# Nanobody design against a bacterial FMN-binding domain-containing protein

The target, an FMN-binding domain-containing protein: MSRLFPDARDYRTVALPLSAEKRDRIEERTGEEILPGQREEYQYYEMLNRDGVVIGYTQAVTQRGEFGAIEFVFGMDTTHTINTIYIQRARERDRTFRQDEFLETFVGLGIEGIDTLEDPAGEDATIATTGVTVGVRKALVSFEELVLAD

The starting nanobody, numbered sequentially along its chain: DVQLVESGGGSVQAGGSLRLSCAASGKTSSIRTMGWFRQAPGKEREGVAAGWVGGPYTYYADSVKGRFTVSLDNAENTVYLQMNSLKPEDTALYYCAAIRRYLRGPPEPSDFKYWGQGTQVTVSS

Computed backbone of the complex, before any changes:
Amino acid sequence: MSRLFPDARDYRTVALPLSAEKRDRIEERTGEEILPGQREEYQYYEMLNRDGVVIGYTQAVTQRGEFGAIEFVFGMDTTHTINTIYIQRARERDRTFRQDEFLETFVGLGIEGIDTLEDPAGEDATIATTGVTVGVRKALVSFEELVLAD
Amino acid sequence: DVQLVESGGGSVQAGGSLRLSCAASGKTSSIRTMGWFRQAPGKEREGVAAGWVGGPYTYYADSVKGRFTVSLDNAENTVYLQMNSLKPEDTALYYCAAIRRYLRGPPEPSDFKYWGQGTQVTVSS
Repeated sequence: MSRLFPDARDYRTVALPLSAEKRDRIEERTGEEILPGQREEYQYYEMLNRDGVVIGYTQAVTQRGEFGAIEFVFGMDTTHTINTIYIQRARERDRTFRQDEFLETFVGLGIEGIDTLEDPAGEDATIATTGVTVGVRKALVSFEELVLAD
Repeated sequence: DVQLVESGGGSVQAGGSLRLSCAASGKTSSIRTMGWFRQAPGKEREGVAAGWVGGPYTYYADSVKGRFTVSLDNAENTVYLQMNSLKPEDTALYYCAAIRRYLRGPPEPSDFKYWGQGTQVTVSS
């Protein structure tokens, strides 16, 4: 909770219906299928300070891995720029996707960088590093289509 | 790790042009922002231009807007600085710099981890 937003004192879950039209558009823009459990509803969290003011947003992302789901969380500031990212749960055997050196490469990315995002691991790419990279793209596209575009 | 090598510096008369290059080698796949700094004699090192590898974000200092253009070639791991309409006050040692994060706003030397050795640009009246 406070790992992403040390000044947060509360949060609010926002749940938006995910229409077939929006689902198709997100899948077209990302090149990735929305997971079965995520096809009806999009959820994110508004992080609130002591005065109830939104100070950022949190998204939990799930991607398919080789040995099960890869679950990670990232936060955006109020300018919709990634400020932190961490792996919450994964059973992958490689270590690269869990390291700060890999994860910090997503910090500072916002909506304008969606189409140019590539796996930071390059030649060392794994199912897990690619999964996180695609998951970041999917989450940013979803936020743009469902939250920012009205 | 990452090595940066600048080239293209030299002497030119005011109004002339130069094109600086910065070749990156080593583990470059996670480089996200590259930039150009300069340091004139007796002055602090200042950010001149920067951009994200792959785009679209770019930044230019007010003193060079419209005259300098940064471009990045992902295939060659090379960043360029095209400098047109050069003035004597552009005389400086020019440095290439890089970092594994997406940076916005005016580049500061403390934000960058990898540095080239610099290439001299001298503009005469």

Every structure and outcome here is a computed prediction, not a laboratory measurement.

## 1. G54R

Binder Gly54, in CDR2, only grazes target Thr116. What does G54R do to predicted affinity?

It raises it, and this candidate becomes the incumbent. Arg54 forms a salt bridge with target Glu118, and its backbone hydrogen-bonds to target Thr116. The long, positive side chain probably helps by reaching an acidic group that glycine cannot.

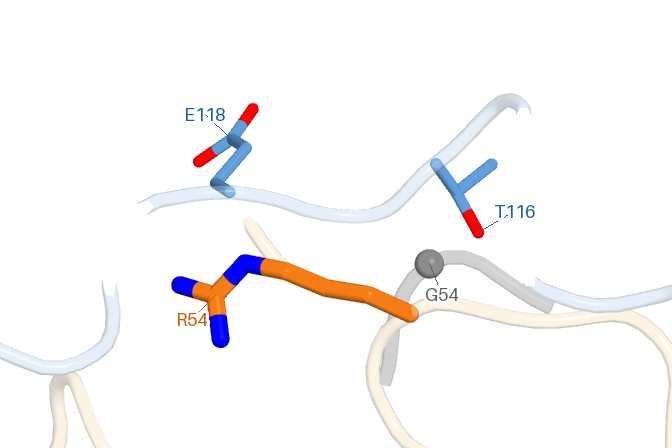
G54R beside target Thr116 and Glu118, with the old residue gray, the new side chain orange and target residues blue. In every panel, a dashed line is a polar contact in that particular model; the discussion ignores those that don't recur across predictions.

## 2. P56D + R104S + P107I

Binder Pro56 rests against target Glu112. Binder Arg104 forms a salt bridge with that glutamate, touches target Thr81 and hydrogen-bonds to the target's Gly108 backbone. Binder Pro107 has no lasting contact. How is predicted binding affected by P56D + R104S + P107I?

Positively, so all three are kept. The pose shifts, and Asp56 lies against target Thr116, hydrogen-bonding to it through its own backbone. Ser104 bonds to the target backbone at Gly108, Gly110 and Glu112. A small polar residue may fit this loop better than arginine, though no single change can be credited.

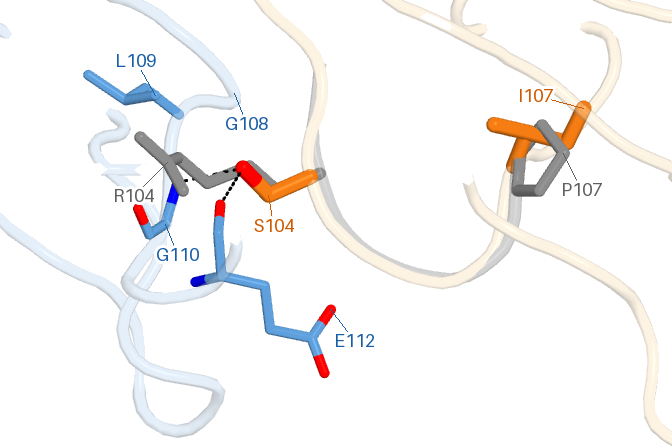
R104S + P107I near target Gly108, Gly110 and Glu112, with the old binder laid onto the new pose.

## 3. R54G

In the shifted pose, binder Arg54 leans on target Glu118. True or false: with R54G, the binder is predicted to bind less well than the incumbent?

True, and Arg54 stays. Glycine hardly reaches the glutamate, and binder Asp56 loses its backbone hydrogen bond to target Thr116. Even without its earlier salt bridge, arginine seems to help seat CDR2.

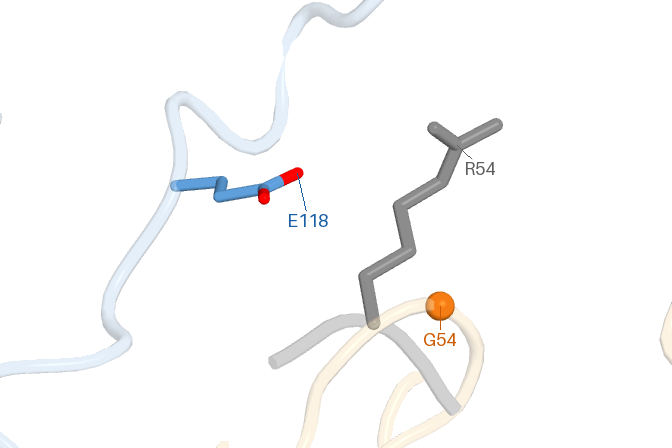
R54G beside target Glu118.

## 4. Y102S + S104Y + G105Q

Binder Tyr102 nestles among target Thr105, Leu109, Leu117 and Pro120. Binder Ser104 bonds to the target loop around Gly110, and binder Gly105 brushes target Glu112. Does the Y102S + S104Y + G105Q candidate lose predicted affinity?

Yes, a great deal, and the incumbent stands. No reliable pose emerges, so the new contacts are unknown. Serine may leave the nonpolar patch uncovered while tyrosine crowds the loop, but these effects cannot be separated.

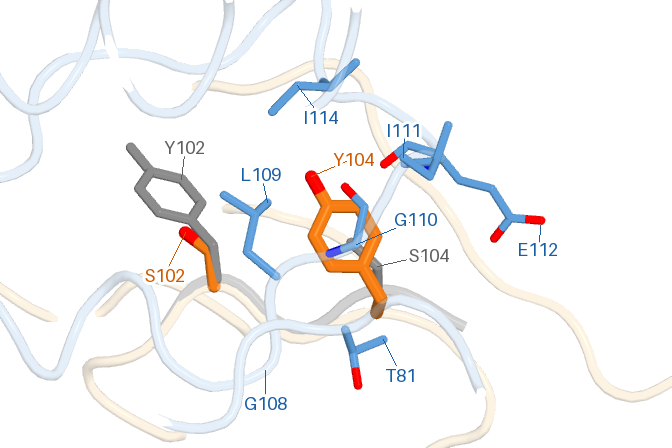
Y102S + S104Y laid onto the earlier pose, near target Gly108, Leu109, Gly110 and Glu112.

## 5. Y102I

Besides covering that patch, binder Tyr102 makes backbone-to-backbone hydrogen bonds with target Thr105 and Leu109, and bonds to the target's Glu118 backbone. What does Y102I do to modelled affinity?

It lowers it sharply, and the change is dropped. The binder can no longer be placed with confidence. Isoleucine is hydrophobic but lacks tyrosine's reach and hydroxyl, which may matter with the incumbent's present set of neighbours.

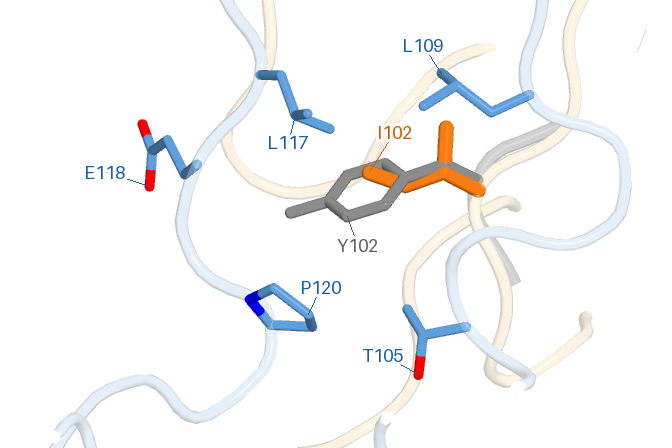
Y102I laid onto the earlier pose, among target Thr105, Leu109, Leu117, Glu118 and Pro120.

## 6. R32N

Binder Arg32, in CDR1, lies against target Pro120 and hydrogen-bonds to its backbone. How is predicted binding affected by R32N?

Very negatively, so the incumbent holds. Asn32 only skims target Thr105 and Pro120, and binder Ser104 loses its bond to the target's Glu112 backbone. In this setting, the shorter side chain apparently gives up support that new packing by binder Arg100 does not replace.

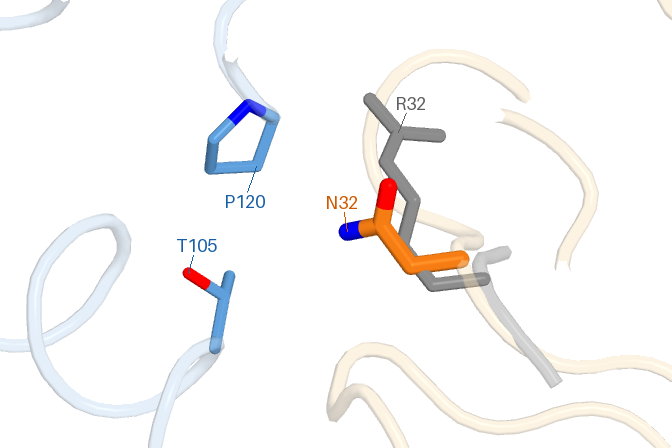
R32N near target Thr105 and Pro120.

## 7. V53A + S104R + P106E

Binder Val53 and Pro106 have no consistent target contact, whereas binder Ser104 bonds to the backbone of target Gly108, Gly110 and Glu112. True or false: with V53A + S104R + P106E, predicted binding falls below the incumbent's?

True, far below, and nothing is carried forward. The pose shifts and Arg104 regains its salt bridge with target Glu112, but of serine's backbone partners it keeps only Gly108. Binder Trp52 also leaves target Leu109 and Gly113. Close backbone bonding seems worth more here than a charge pair, although the other changes may contribute.

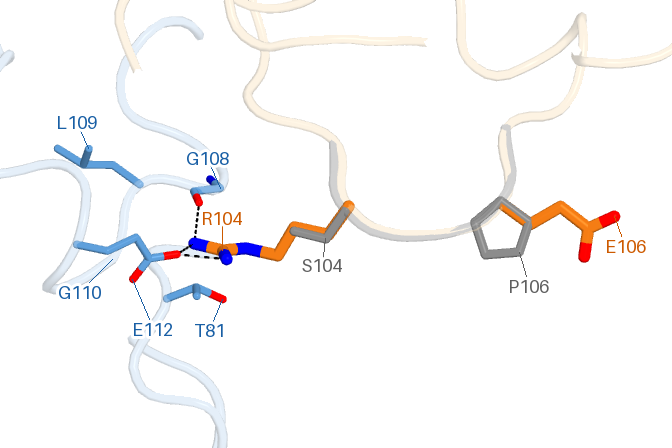
S104R + P106E near target Thr81, Gly108 and Glu112, with the old binder laid onto the new pose.

## 8. R54L + G55Y

Binder Arg54 rests on target Glu118, while binder Gly55 sits just within reach of target Thr116 and Glu118. Is the R54L + G55Y candidate expected to lose affinity?

Yes, heavily, and it is set aside with no dependable pose. Leucine removes a positive charge beside the glutamate, and tyrosine may be too bulky for a turn that uses glycine. Either could be responsible.

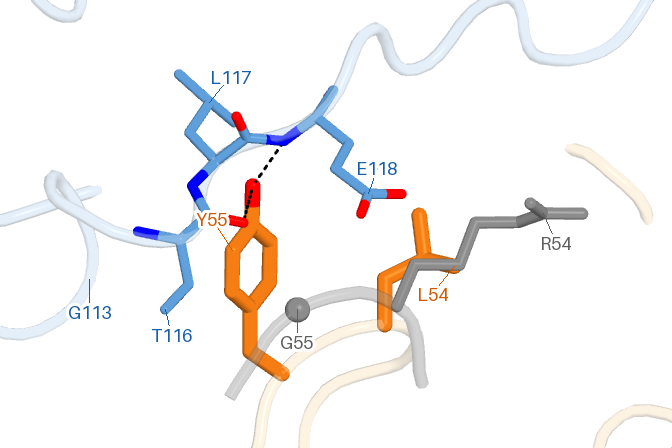
R54L + G55Y near target Gly113, Thr116, Leu117 and Glu118.

## 9. R32N + Y102I

Binder Arg32 and Tyr102 both touch target Pro120, and they hydrogen-bond to the target backbone at Pro120 and Glu118 respectively. What does R32N + Y102I do to predicted affinity?

It raises it, making a new incumbent, although each change alone does far worse. Ile102 keeps the backbone pairing with target Thr105 and Leu109, covers the same nonpolar patch and adds target Phe106. Asn32 touches target Pro120, while binder Arg54 gains a backbone-to-backbone bond with target Glu118 and contact with Pro120 and Gly122.

Shrinking both residues may let CDR2 settle against this stretch in a way that neither change allows alone. Single changes can therefore mislead when residues share a target surface.

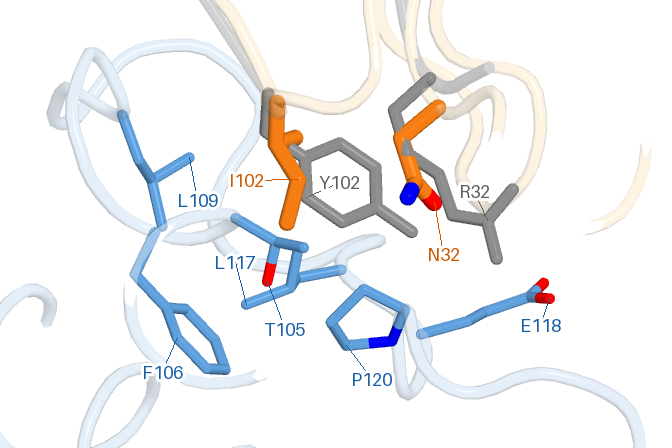
R32N + Y102I among target Thr105, Phe106, Leu109, Leu117, Glu118 and Pro120.

## 10. G55L + D56Q + R100A

Binder Gly55 grazes target Thr116 and Glu118, binder Asp56 bonds to that threonine through its backbone, and binder Arg100 lies against target Glu101 and Thr105. How is computed binding affected by G55L + D56Q + R100A?

Very negatively, and the incumbent remains. The candidate has no trustworthy pose. Larger residues may distort the CDR2 turn while alanine removes CDR3 packing, but the share of each is unknown.

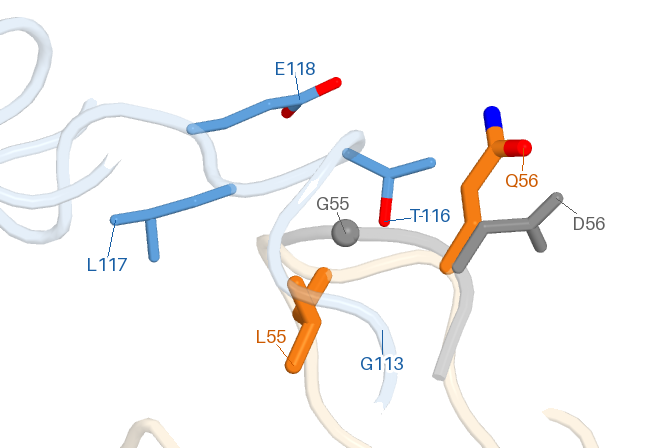
G55L + D56Q near target Gly113, Thr116, Leu117 and Glu118.

## 11. L103F

Binder Leu103 makes only glancing contact with target Val107 and Gly108. True or false: with L103F, the binder is no longer expected to bind as well as the incumbent?

True, so leucine is retained. Phe103 merely brushes target Gly108, and the larger ring gains no packing. The contacts do not otherwise explain the decline.

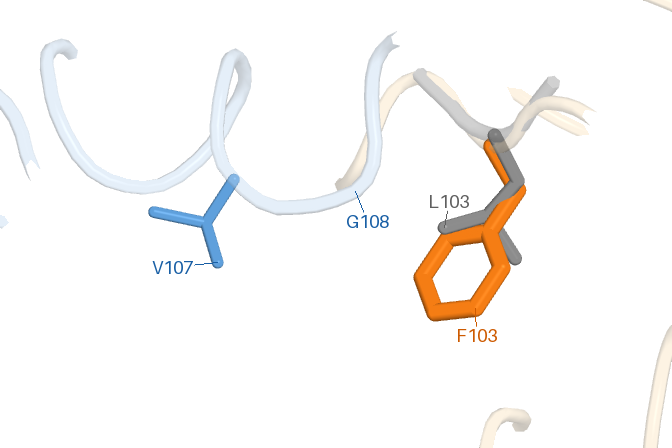
L103F beside target Val107 and Gly108.

## 12. G55D + I102Q

Binder Gly55 lightly touches target Thr116 and Glu118, and binder Ile102 sits among target Thr105, Phe106, Leu109, Leu117 and Pro120. Does the G55D + I102Q candidate lose predicted affinity?

Yes, by a wide margin, and neither change is kept. Its placement on the target is uncertain. Glutamine's polar amide probably suits the largely nonpolar patch poorly, and aspartate may be repelled by target Glu118.

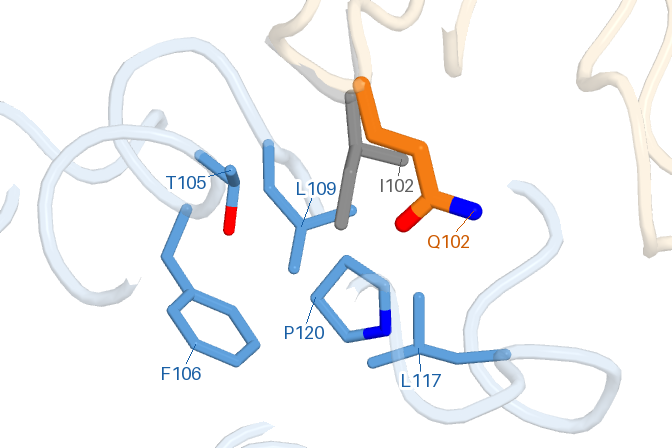
I102Q laid onto the earlier pose, among target Thr105, Phe106, Leu109, Leu117 and Pro120.

## 13. R101L

Binder Arg101 presses against target Val107. What does R101L do to expected affinity?

It lowers it greatly, leaving no convincing pose, so Arg101 stays. Leucine could in principle pack against valine, which suggests that arginine supplies something more. Its length and its positive charge near target Glu104 are plausible reasons.

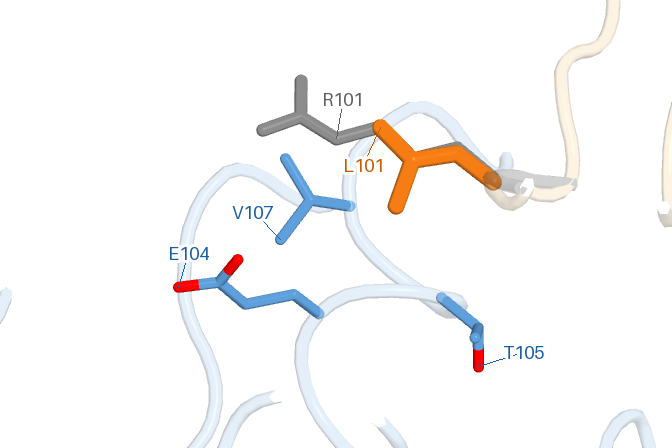
R101L laid onto the earlier pose, near target Glu104, Thr105 and Val107.

## 14. W52F + I102V

Binder Trp52 covers target Leu109, Gly113 and Leu117, and binder Ile102 touches the same leucines. How is predicted binding affected by W52F + I102V?

Very negatively, and the incumbent is unchanged. No well-defined complex results. Both replacements remain hydrophobic but are smaller, so together they may leave the shared surface underfilled. Neither is tested alone.

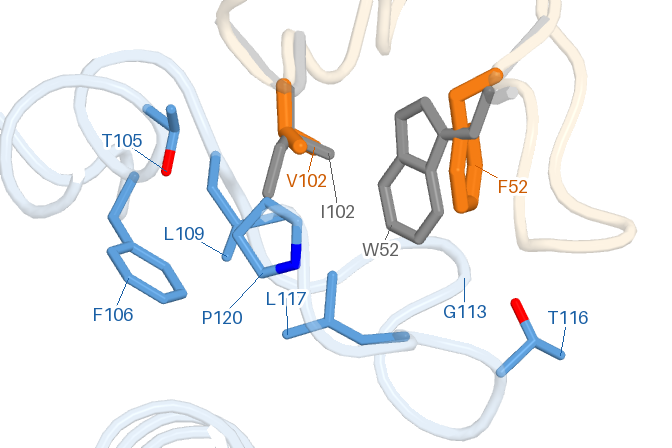
W52F + I102V laid onto the earlier pose, near target Phe106, Leu109, Gly113 and Leu117.

## 15. R54N + G55Q

Binder Arg54 pairs backbones with target Glu118 and touches target Pro120 and Gly122. Binder Gly55 skims target Thr116 and Glu118. True or false: with R54N + G55Q, modelled binding is weaker than the incumbent's?

True, much weaker, and the candidate is discarded. Gln55 lies against target Glu118 and bonds to its backbone, but Asn54 scarcely reaches that residue. Binder Asn32, Asp56 and Ile102 also lose packing against target Pro120, Thr116 and Phe106 respectively. The local gain apparently cannot offset this wider loosening.

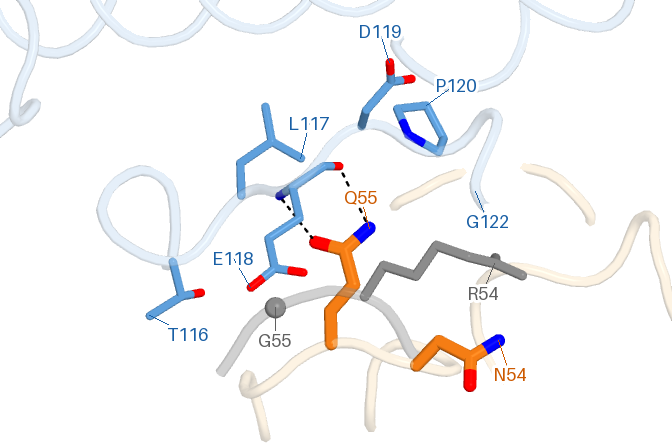
R54N + G55Q near target Thr116, Glu118, Pro120 and Gly122.

## 16. I99S + K113H

Binder Ile99 and Lys113, both in CDR3, make no sustained contact with the target. Does the I99S + K113H candidate lose predicted affinity?

No, it is predicted to gain affinity, and it becomes the incumbent. Neither new residue holds a target contact either. Elsewhere, binder Ser104 gains packing against target Leu109 and recovers its bond to the target's Glu112 backbone. Binder Asn32 leaves target Pro120, binder Trp52 leaves target Leu117, and binder Arg54 loses its backbone bond with target Glu118. An indirect effect on CDR3 shape is possible, but these mixed contacts do not explain the gain.

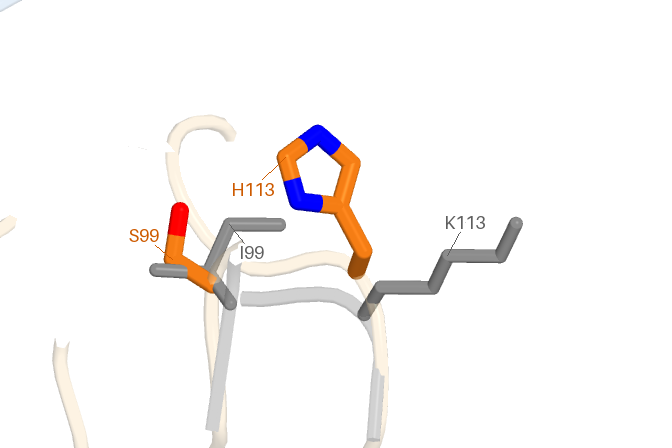
I99S + K113H, with no target residue close enough to be drawn.

## 17. W52L + I102Y + S104T

Binder Trp52 rests on target Leu109 and Gly113, and binder Ile102 on target Leu117 and Pro120. Binder Ser104 bonds to the target backbone at Gly108, Gly110 and Glu112. What does W52L + I102Y + S104T do to predicted affinity?

It lowers it steeply, and the incumbent stays. Tyr102 covers the nonpolar patch and bonds to the target's Glu118 backbone again, but Leu52 only grazes target Leu117. Of serine's hydrogen bonds, Thr104 retains just the one to target Gly110. Lost aromatic packing and a poorer fit to the loop are likely causes, though no change is isolated.

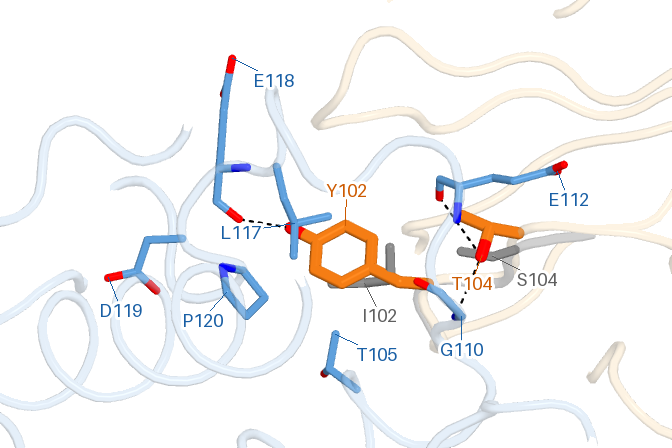
I102Y + S104T near target Thr105, Gly110, Glu112, Leu117, Glu118 and Pro120.

## The final design and what the target wants

Candidate 16 is the best overall, with a confidently modelled interface and far better predicted binding than the start. It carries R32N + G54R + P56D + I99S + Y102I + R104S + P107I + K113H.

Its sequence: DVQLVESGGGSVQAGGSLRLSCAASGKTSSINTMGWFRQAPGKEREGVAAGWVRGDYTYYADSVKGRFTVSLDNAENTVYLQMNSLKPEDTALYYCAASRRILSGPIEPSDFHYWGQGTQVTVSS

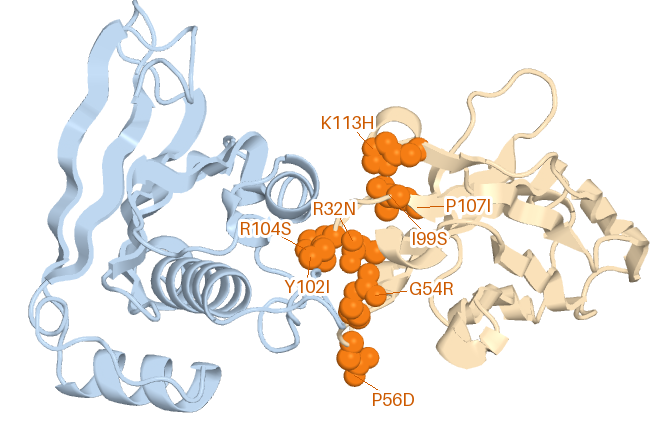
The final complex, with the target pale blue, the binder pale orange and side chains that differ from the start as orange spheres.

The predictions favor a binder whose CDR2 and CDR3 hydrogen-bond along the target's exposed loop backbone and cover its nonpolar patch. In CDR3, that means a substantial hydrophobic residue at 102, pairing backbones with target Thr105 and Leu109 and touching Leu117 and Pro120. Isoleucine is preferred there alongside binder Asn32, and tyrosine alongside Arg32. At binder position 104, small, polar serine appears to fit the target loop from Gly108 to Glu112, flanked by binder Leu103 and Gly105.

Arginine is favored at binder positions 54 and 101, beside acidic target residues: Arg54 rests on Glu118, and Arg101 forms a salt bridge with Glu104. In CDR2, the broad ring of Trp52 covers target Leu109 and Gly113, while the backbones of binder Gly55 and Asp56 bond to target Glu118 and Thr116. Binder Tyr57, never varied, hydrogen-bonds to target Glu112.

The predictions disfavor removing either arginine, placing phenylalanine at binder position 103, or making only half of R32N + Y102I. On the weaker evidence of combined changes, they also disfavor replacing binder Gly55, shrinking Trp52, putting serine or glutamine at 102, or enlarging Ser104.